Student: The target is an iron-sulfur cluster-binding protein from Staphylococcus, possibly a single domain of it: MAKKPIQRNAIIALAHFKEEDAIPDLKEVAENDPRPLIRATAFWAIGQIQGDLAKPYIMAHYENEDEEVQIEMLKGLEMRRDG

The starting design is a 94-residue minibinder: DDDDDDNVLNILHKLLVRLAKKITDKLEDLAESGNDEEAKKVAEEVISFFKPIADDFKAEVDDGDDDDDAARRIFYLLEDFLYYLEYFLEEISQ

What is the site like?

Tutor: It is mostly helical. The target offers nonpolar I6, A10, I11, I12, A13, L14, F17 and V29, polar Q7, N9 and H16, acidic E19, D21, D25, E28 and D33, and basic K3, K4 and R35. The binder meets it mainly with its first two helices. All structures and binding effects here are computed predictions, not laboratory measurements.

Student: Take L to A at position 15, where the first helix rests on the target's L14, A22 and D25. Does this variant at least match the start?

Tutor: Yes, it is predicted to surpass it, and becomes the current lead. A15 touches only L14. The binder's I11 gains the target's E28, while its K14 salt bridge and E45 hydrogen bond disappear. A smaller side chain may let the helix settle more comfortably.

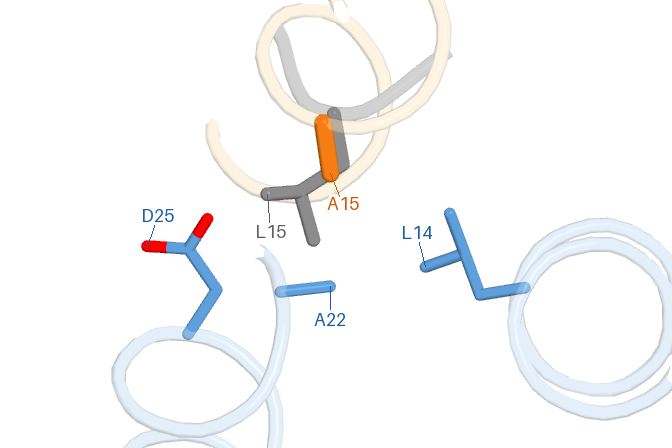
L to A at position 15 near the target's L14, A22 and D25, with the old side chain gray, the new one orange and target residues blue. In every panel, a dashed line is a polar contact in that particular model; the description keeps to bonds found in a majority of the models.

Student: Before I order E to L at position 60, does it hurt? That second-helix glutamate lies against the target's I6.

Tutor: Yes, predicted binding suffers badly. Leucine still meets I6, so the contacts don't explain it. Losing a negative charge near the target's K3 may matter.

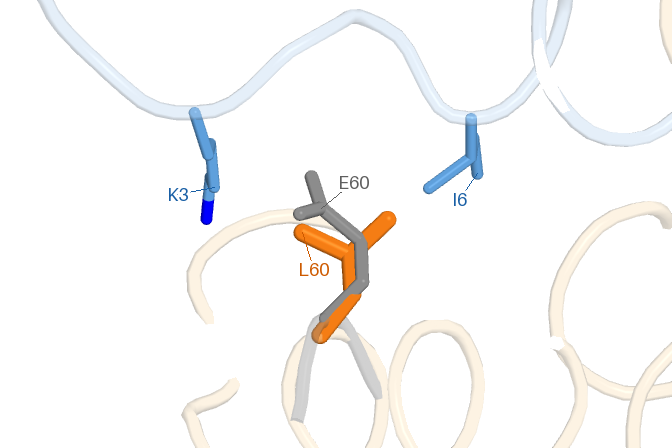
E to L at position 60, with the target's K3 and I6.

Student: N7, in the first helix, has no steady target contact. Is N to R at position 7 expected to raise or lower affinity?

Tutor: Neither, by the prediction. Arginine only grazes the target's N32, probably too little to count.

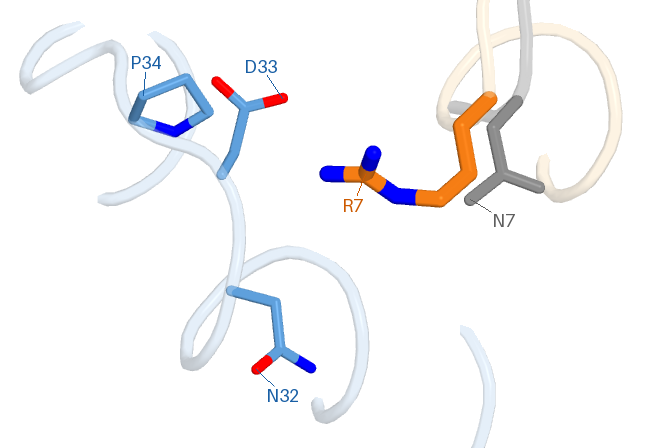
N to R at position 7, with the target's N32, D33 and P34.

Student: F49, in the second helix, covers the target's I12, A13, H16 and F17. Would F to E at position 49 be worth keeping?

Tutor: No, modelled binding falls sharply. Glutamate keeps H16 and F17 but loses I12 and A13, although the binder's E45 regains its hydrogen bond to H16. A charged group probably suits this nonpolar patch poorly.

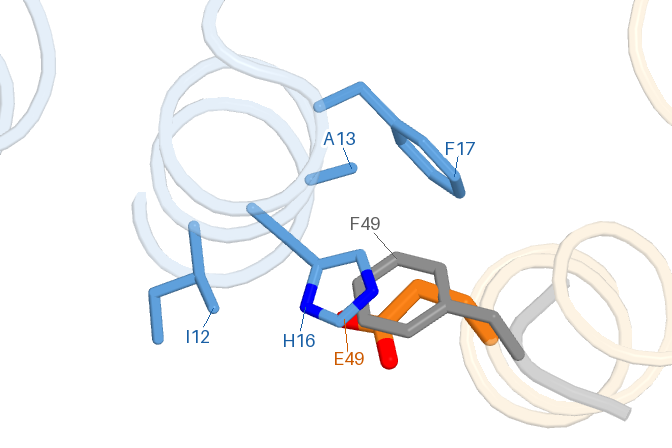
F to E at position 49, with the target's I12, A13, H16 and F17.

Student: A71, in the third helix, just brushes the target's I6. Does A to G at position 71 hold up against the current lead?

Tutor: No, it is predicted to fall short. That light contact vanishes, and glycine's flexibility may also loosen the helix.

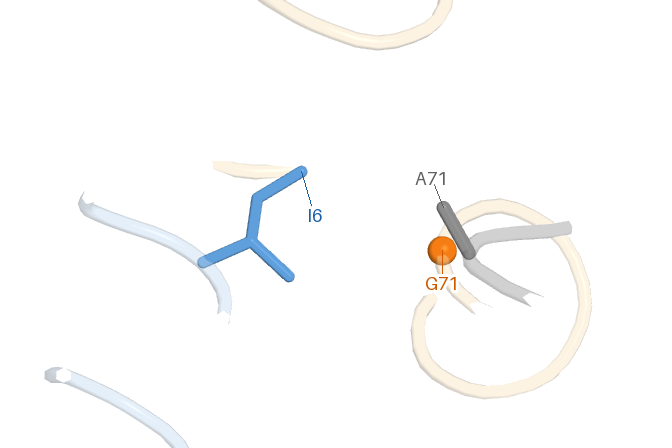
A to G at position 71, with the target's I6.

Student: Would D to E at position 5 do harm? This loop aspartate forms a salt bridge with the target's R35.

Tutor: No, it is computed to be essentially neutral. Glutamate hardly reaches R35, which suggests the bridge contributes little.

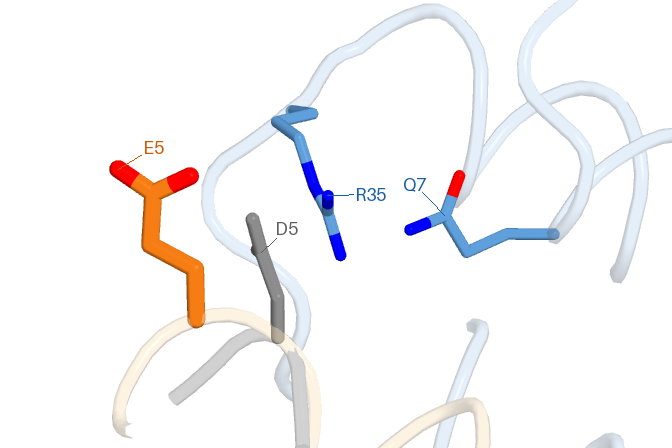
D to E at position 5, with the target's Q7 and R35.

Student: Now D to Y at position 5, F to S at position 49 and F to L at position 57. The old residues meet the target's R35, the I12 to F17 patch and I6, respectively. Enhancing or reducing?

Tutor: Expected to be strongly reducing. Y5 skims R35, S49 retains only F17, and L57 stays on I6. The binder's E60 loses I6, while its I53 gains the target's N9. Uncovering the patch is a plausible cause, but the mutations can't be separated.

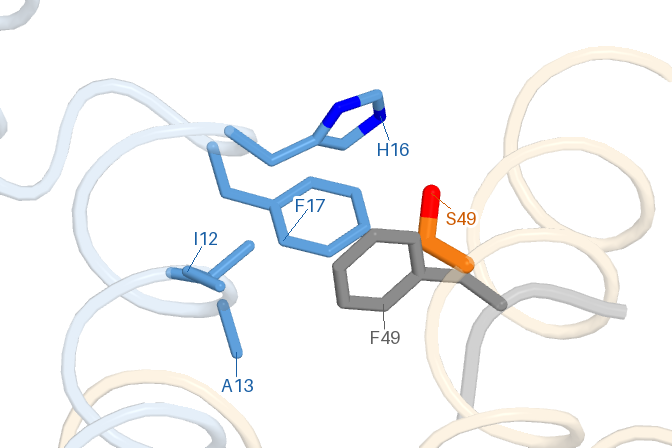
F to S at position 49, with the target's I12, A13, H16 and F17.

Student: Is D to E at position 68 worth adopting? It sits in a loop, with no lasting target contact.

Tutor: Not especially; predicted binding barely changes. Glutamate finds no partner either, though the binder's I53 picks up the target's N9. Keeping the same charge outside the interface presumably disturbs little.

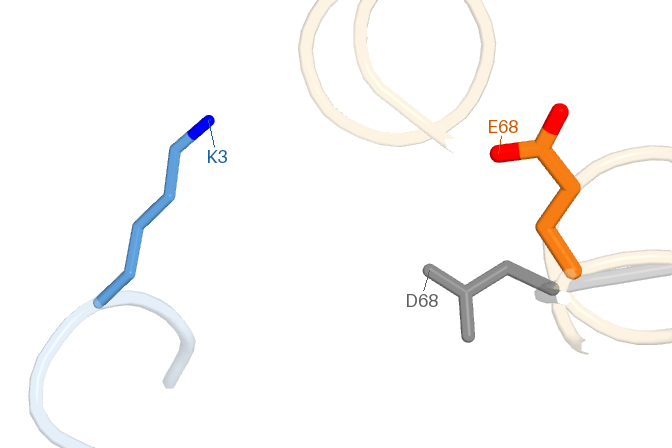
D to E at position 68, with the target's K3.

Student: Back to the ring covering the target's I12, A13, H16 and F17. Does F to K at position 49 match the current lead?

Tutor: No, it is predicted to fall far short. Like glutamate, lysine loses I12 and A13, and the binder's E45 bonds to H16. Since either charge does poorly, lost nonpolar coverage is the likelier cause.

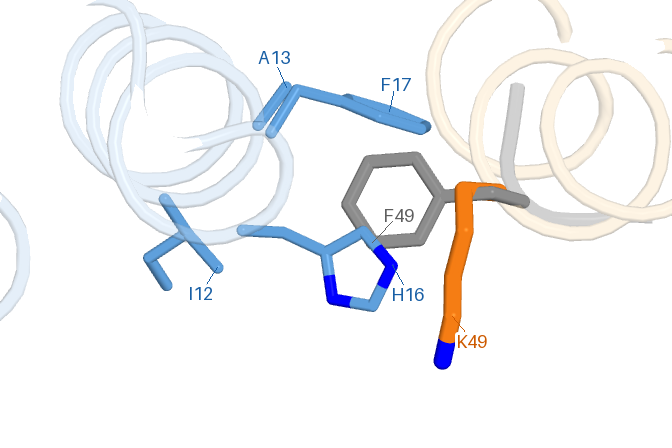
F to K at position 49, with the target's I12, A13, H16 and F17.

Student: L9, in the first helix, sits against the target's I6 and Q7. Before I order L to Y at position 9, is there a cost?

Tutor: Yes, a large one in the prediction. Tyrosine keeps both contacts and adds a hydrogen bond to Q7, so the contacts alone don't explain it. The ring may be too bulky here.

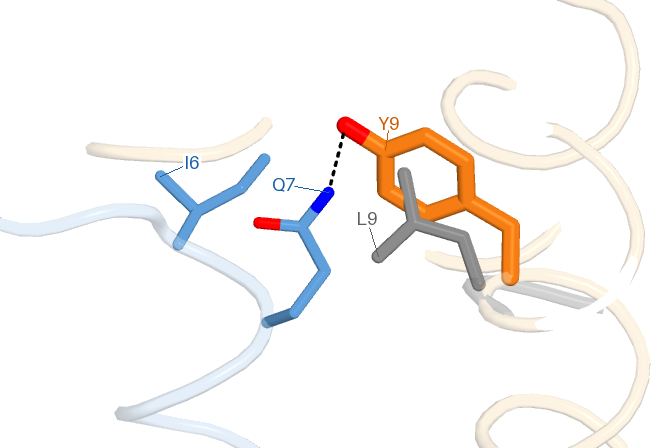
L to Y at position 9, with the target's I6 and Q7.

Student: And L to H at position 9, replacing that same leucine on I6 and Q7? Which way is affinity expected to go?

Tutor: It is expected to drop, though less than with tyrosine. Histidine hydrogen-bonds to Q7 but loses I6, and the binder's I53 gains the target's N9. Both results suggest leucine's shape and nonpolar surface are worth more than that bond.

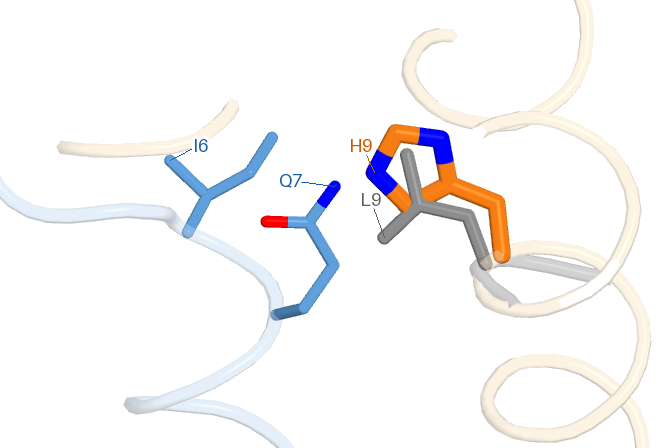
L to H at position 9, with the target's I6 and Q7.

Student: Consider D to Q at position 5, I to M at position 11 and L to K at position 12. D5 pairs with the target's R35, I11 touches its D25 and E28, and L12 lies on its Q7, A10 and I11. Worth keeping?

Tutor: No, predicted binding declines steeply, and the binder can't be placed reliably enough to read new contacts. Lysine on a largely nonpolar surface is a suspect, but no variant isolates it.

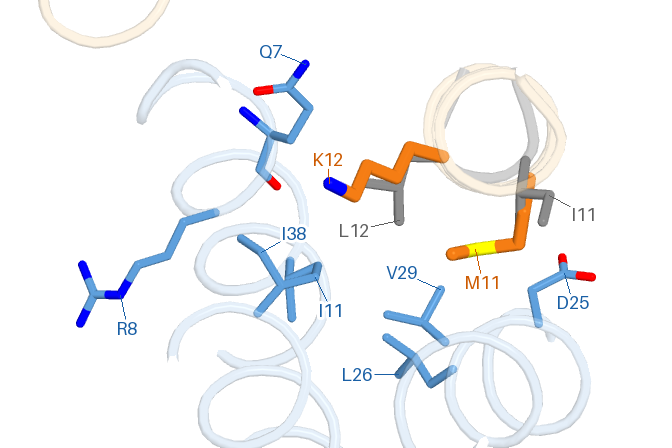
L to K at position 12 and I to M at position 11, with target residues including Q7, I11, D25 and V29.

Student: Next, R to K at position 18, L to A at position 19 and F to L at position 50. R18 grazes the target's E19 and D25, L19 meets F17 and E19, and F50 covers A13 and F17. Does this variant keep pace with the current lead?

Tutor: No, it is predicted to trail far behind. K18 brushes E19 and D21, A19 keeps the same partners, and L50 loses A13, while the binder's A15 gains A22. Thinner packing around F17 may be responsible, though no single mutation can be blamed.

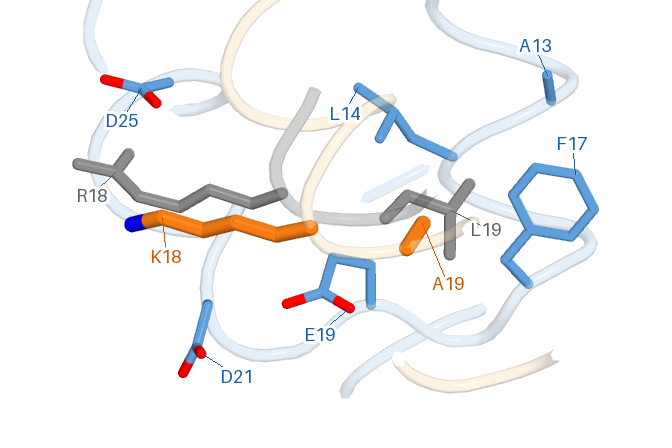
L to A at position 19 and R to K at position 18, with target residues including F17, E19, D21 and D25.

Student: V8, in the first helix, leans on the target's V29. Does V to T at position 8 hurt?

Tutor: No, it is predicted to help, and this variant becomes the current lead. Threonine keeps V29, adds Q7 and hydrogen-bonds to the target's D33. Being shaped like valine, it probably preserves the fit while offering a hydroxyl to the carboxylate.

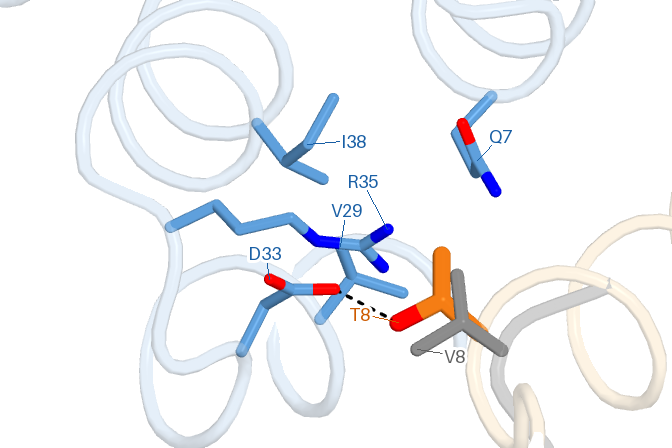
V to T at position 8, with target residues including Q7, V29 and D33.

Student: Is F to L at position 49 expected to enhance or reduce affinity? The ring still spans the target's I12, A13, H16 and F17.

Tutor: Expected to reduce it, though less severely than the charged replacements did. Leucine holds A13, H16 and F17 but misses I12. Being nonpolar seems to help, but full coverage apparently takes the larger ring.

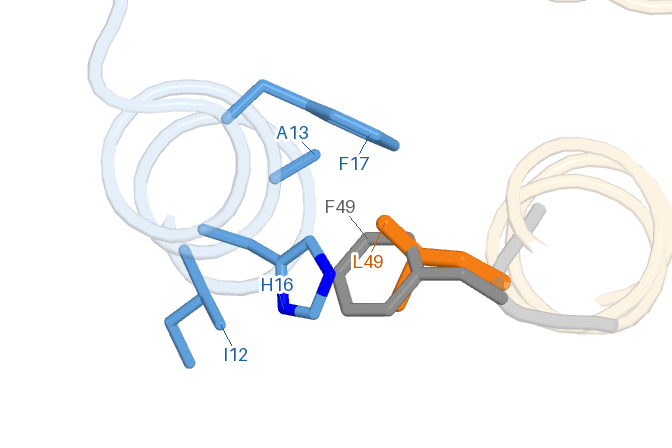
F to L at position 49, with the target's I12, A13, H16 and F17.

Student: Would D to E at position 5, N to R at position 7 and I to L at position 47 be worth adopting together? In the current lead, N7 brushes the target's E28, while D5 and second-helix I47 have no steady partner.

Tutor: Yes, predicted binding improves, making this the current lead. R7 forms a salt bridge with E28, while E5 and L47 stay free of the target. The bridge is a plausible reason, but the mutations at 5 and 7 were each neutral in an earlier lead, and L47 is untested alone, so the credit is shared.

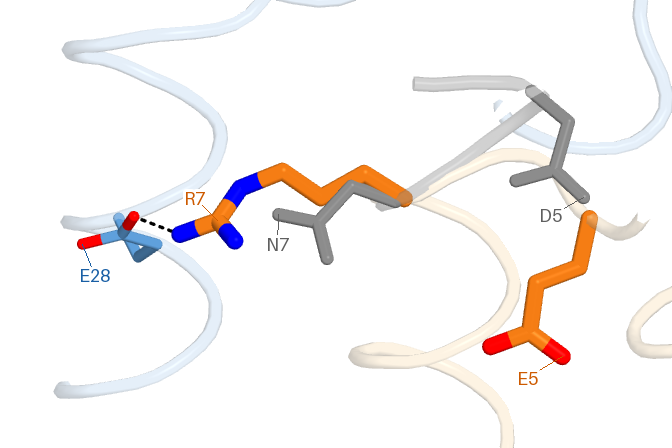
N to R at position 7 and D to E at position 5, with the target's E28.

Student: Take F to V at position 57, E to L at position 60 and L to R at position 89. F57 and E60 touch the target's I6, E60 now also pairs with K3, and third-helix L89 has no steady contact. Does this variant clear the bar?

Tutor: No, it is predicted to fall short. V57 and L60 still meet I6, and R89 finds no partner. The binder's opening loop trades its D6 contacts for new ones through D4 and E5. L60 touches K3 without a salt bridge, a loss that fits the earlier result there, though the other mutations may contribute.

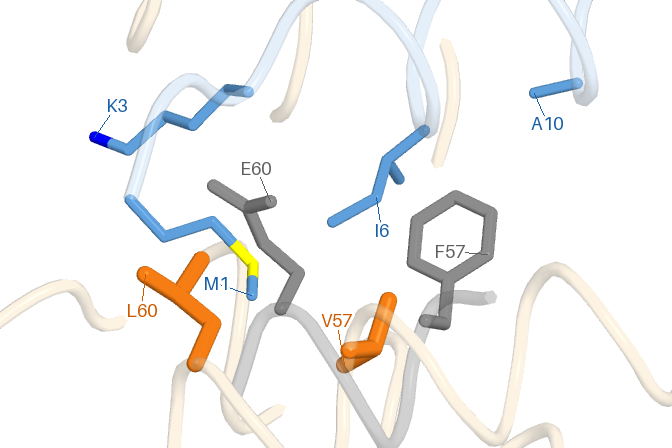
E to L at position 60 and F to V at position 57, with the target's M1, K3, I6 and A10.

Student: Which design is best overall?

Tutor: The current lead, carrying E5, R7, T8, A15 and L47. It is predicted to bind far better than the start, with a confidently modelled interface: DDDDEDRTLNILHKALVRLAKKITDKLEDLAESGNDEEAKKVAEEVLSFFKPIADDFKAEVDDGDDDDDAARRIFYLLEDFLYYLEYFLEEISQ

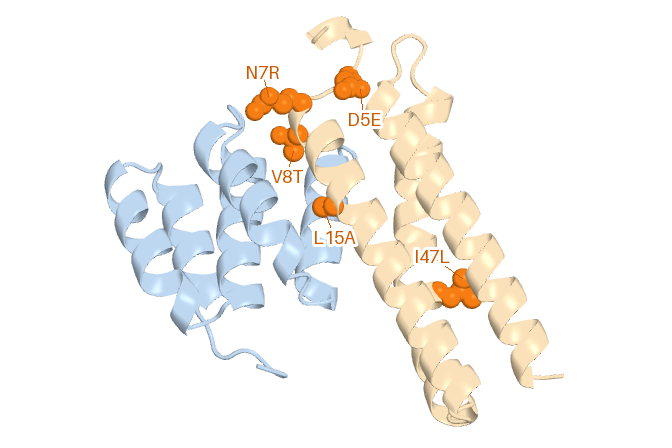
The final complex, with the target pale blue, the binder pale orange and side chains that differ from the start as orange spheres.

Student: So what does this target want from a binder?

Tutor: The predictions favor a nonpolar center, with phenylalanine at binder position 49 across the target's I12, A13, H16 and F17, leucine at 9 against I6 and Q7, and a small alanine at 15. L12, L19 and F50 also pack there, though they were only changed in groups.

At the edges, they favor threonine at 8 for the target's D33, glutamate at 60 near K3 and, less certainly, arginine at 7 for E28. They argue against charged or smaller side chains at 49, polar rings at 9, leucine at 60 and glycine at 71.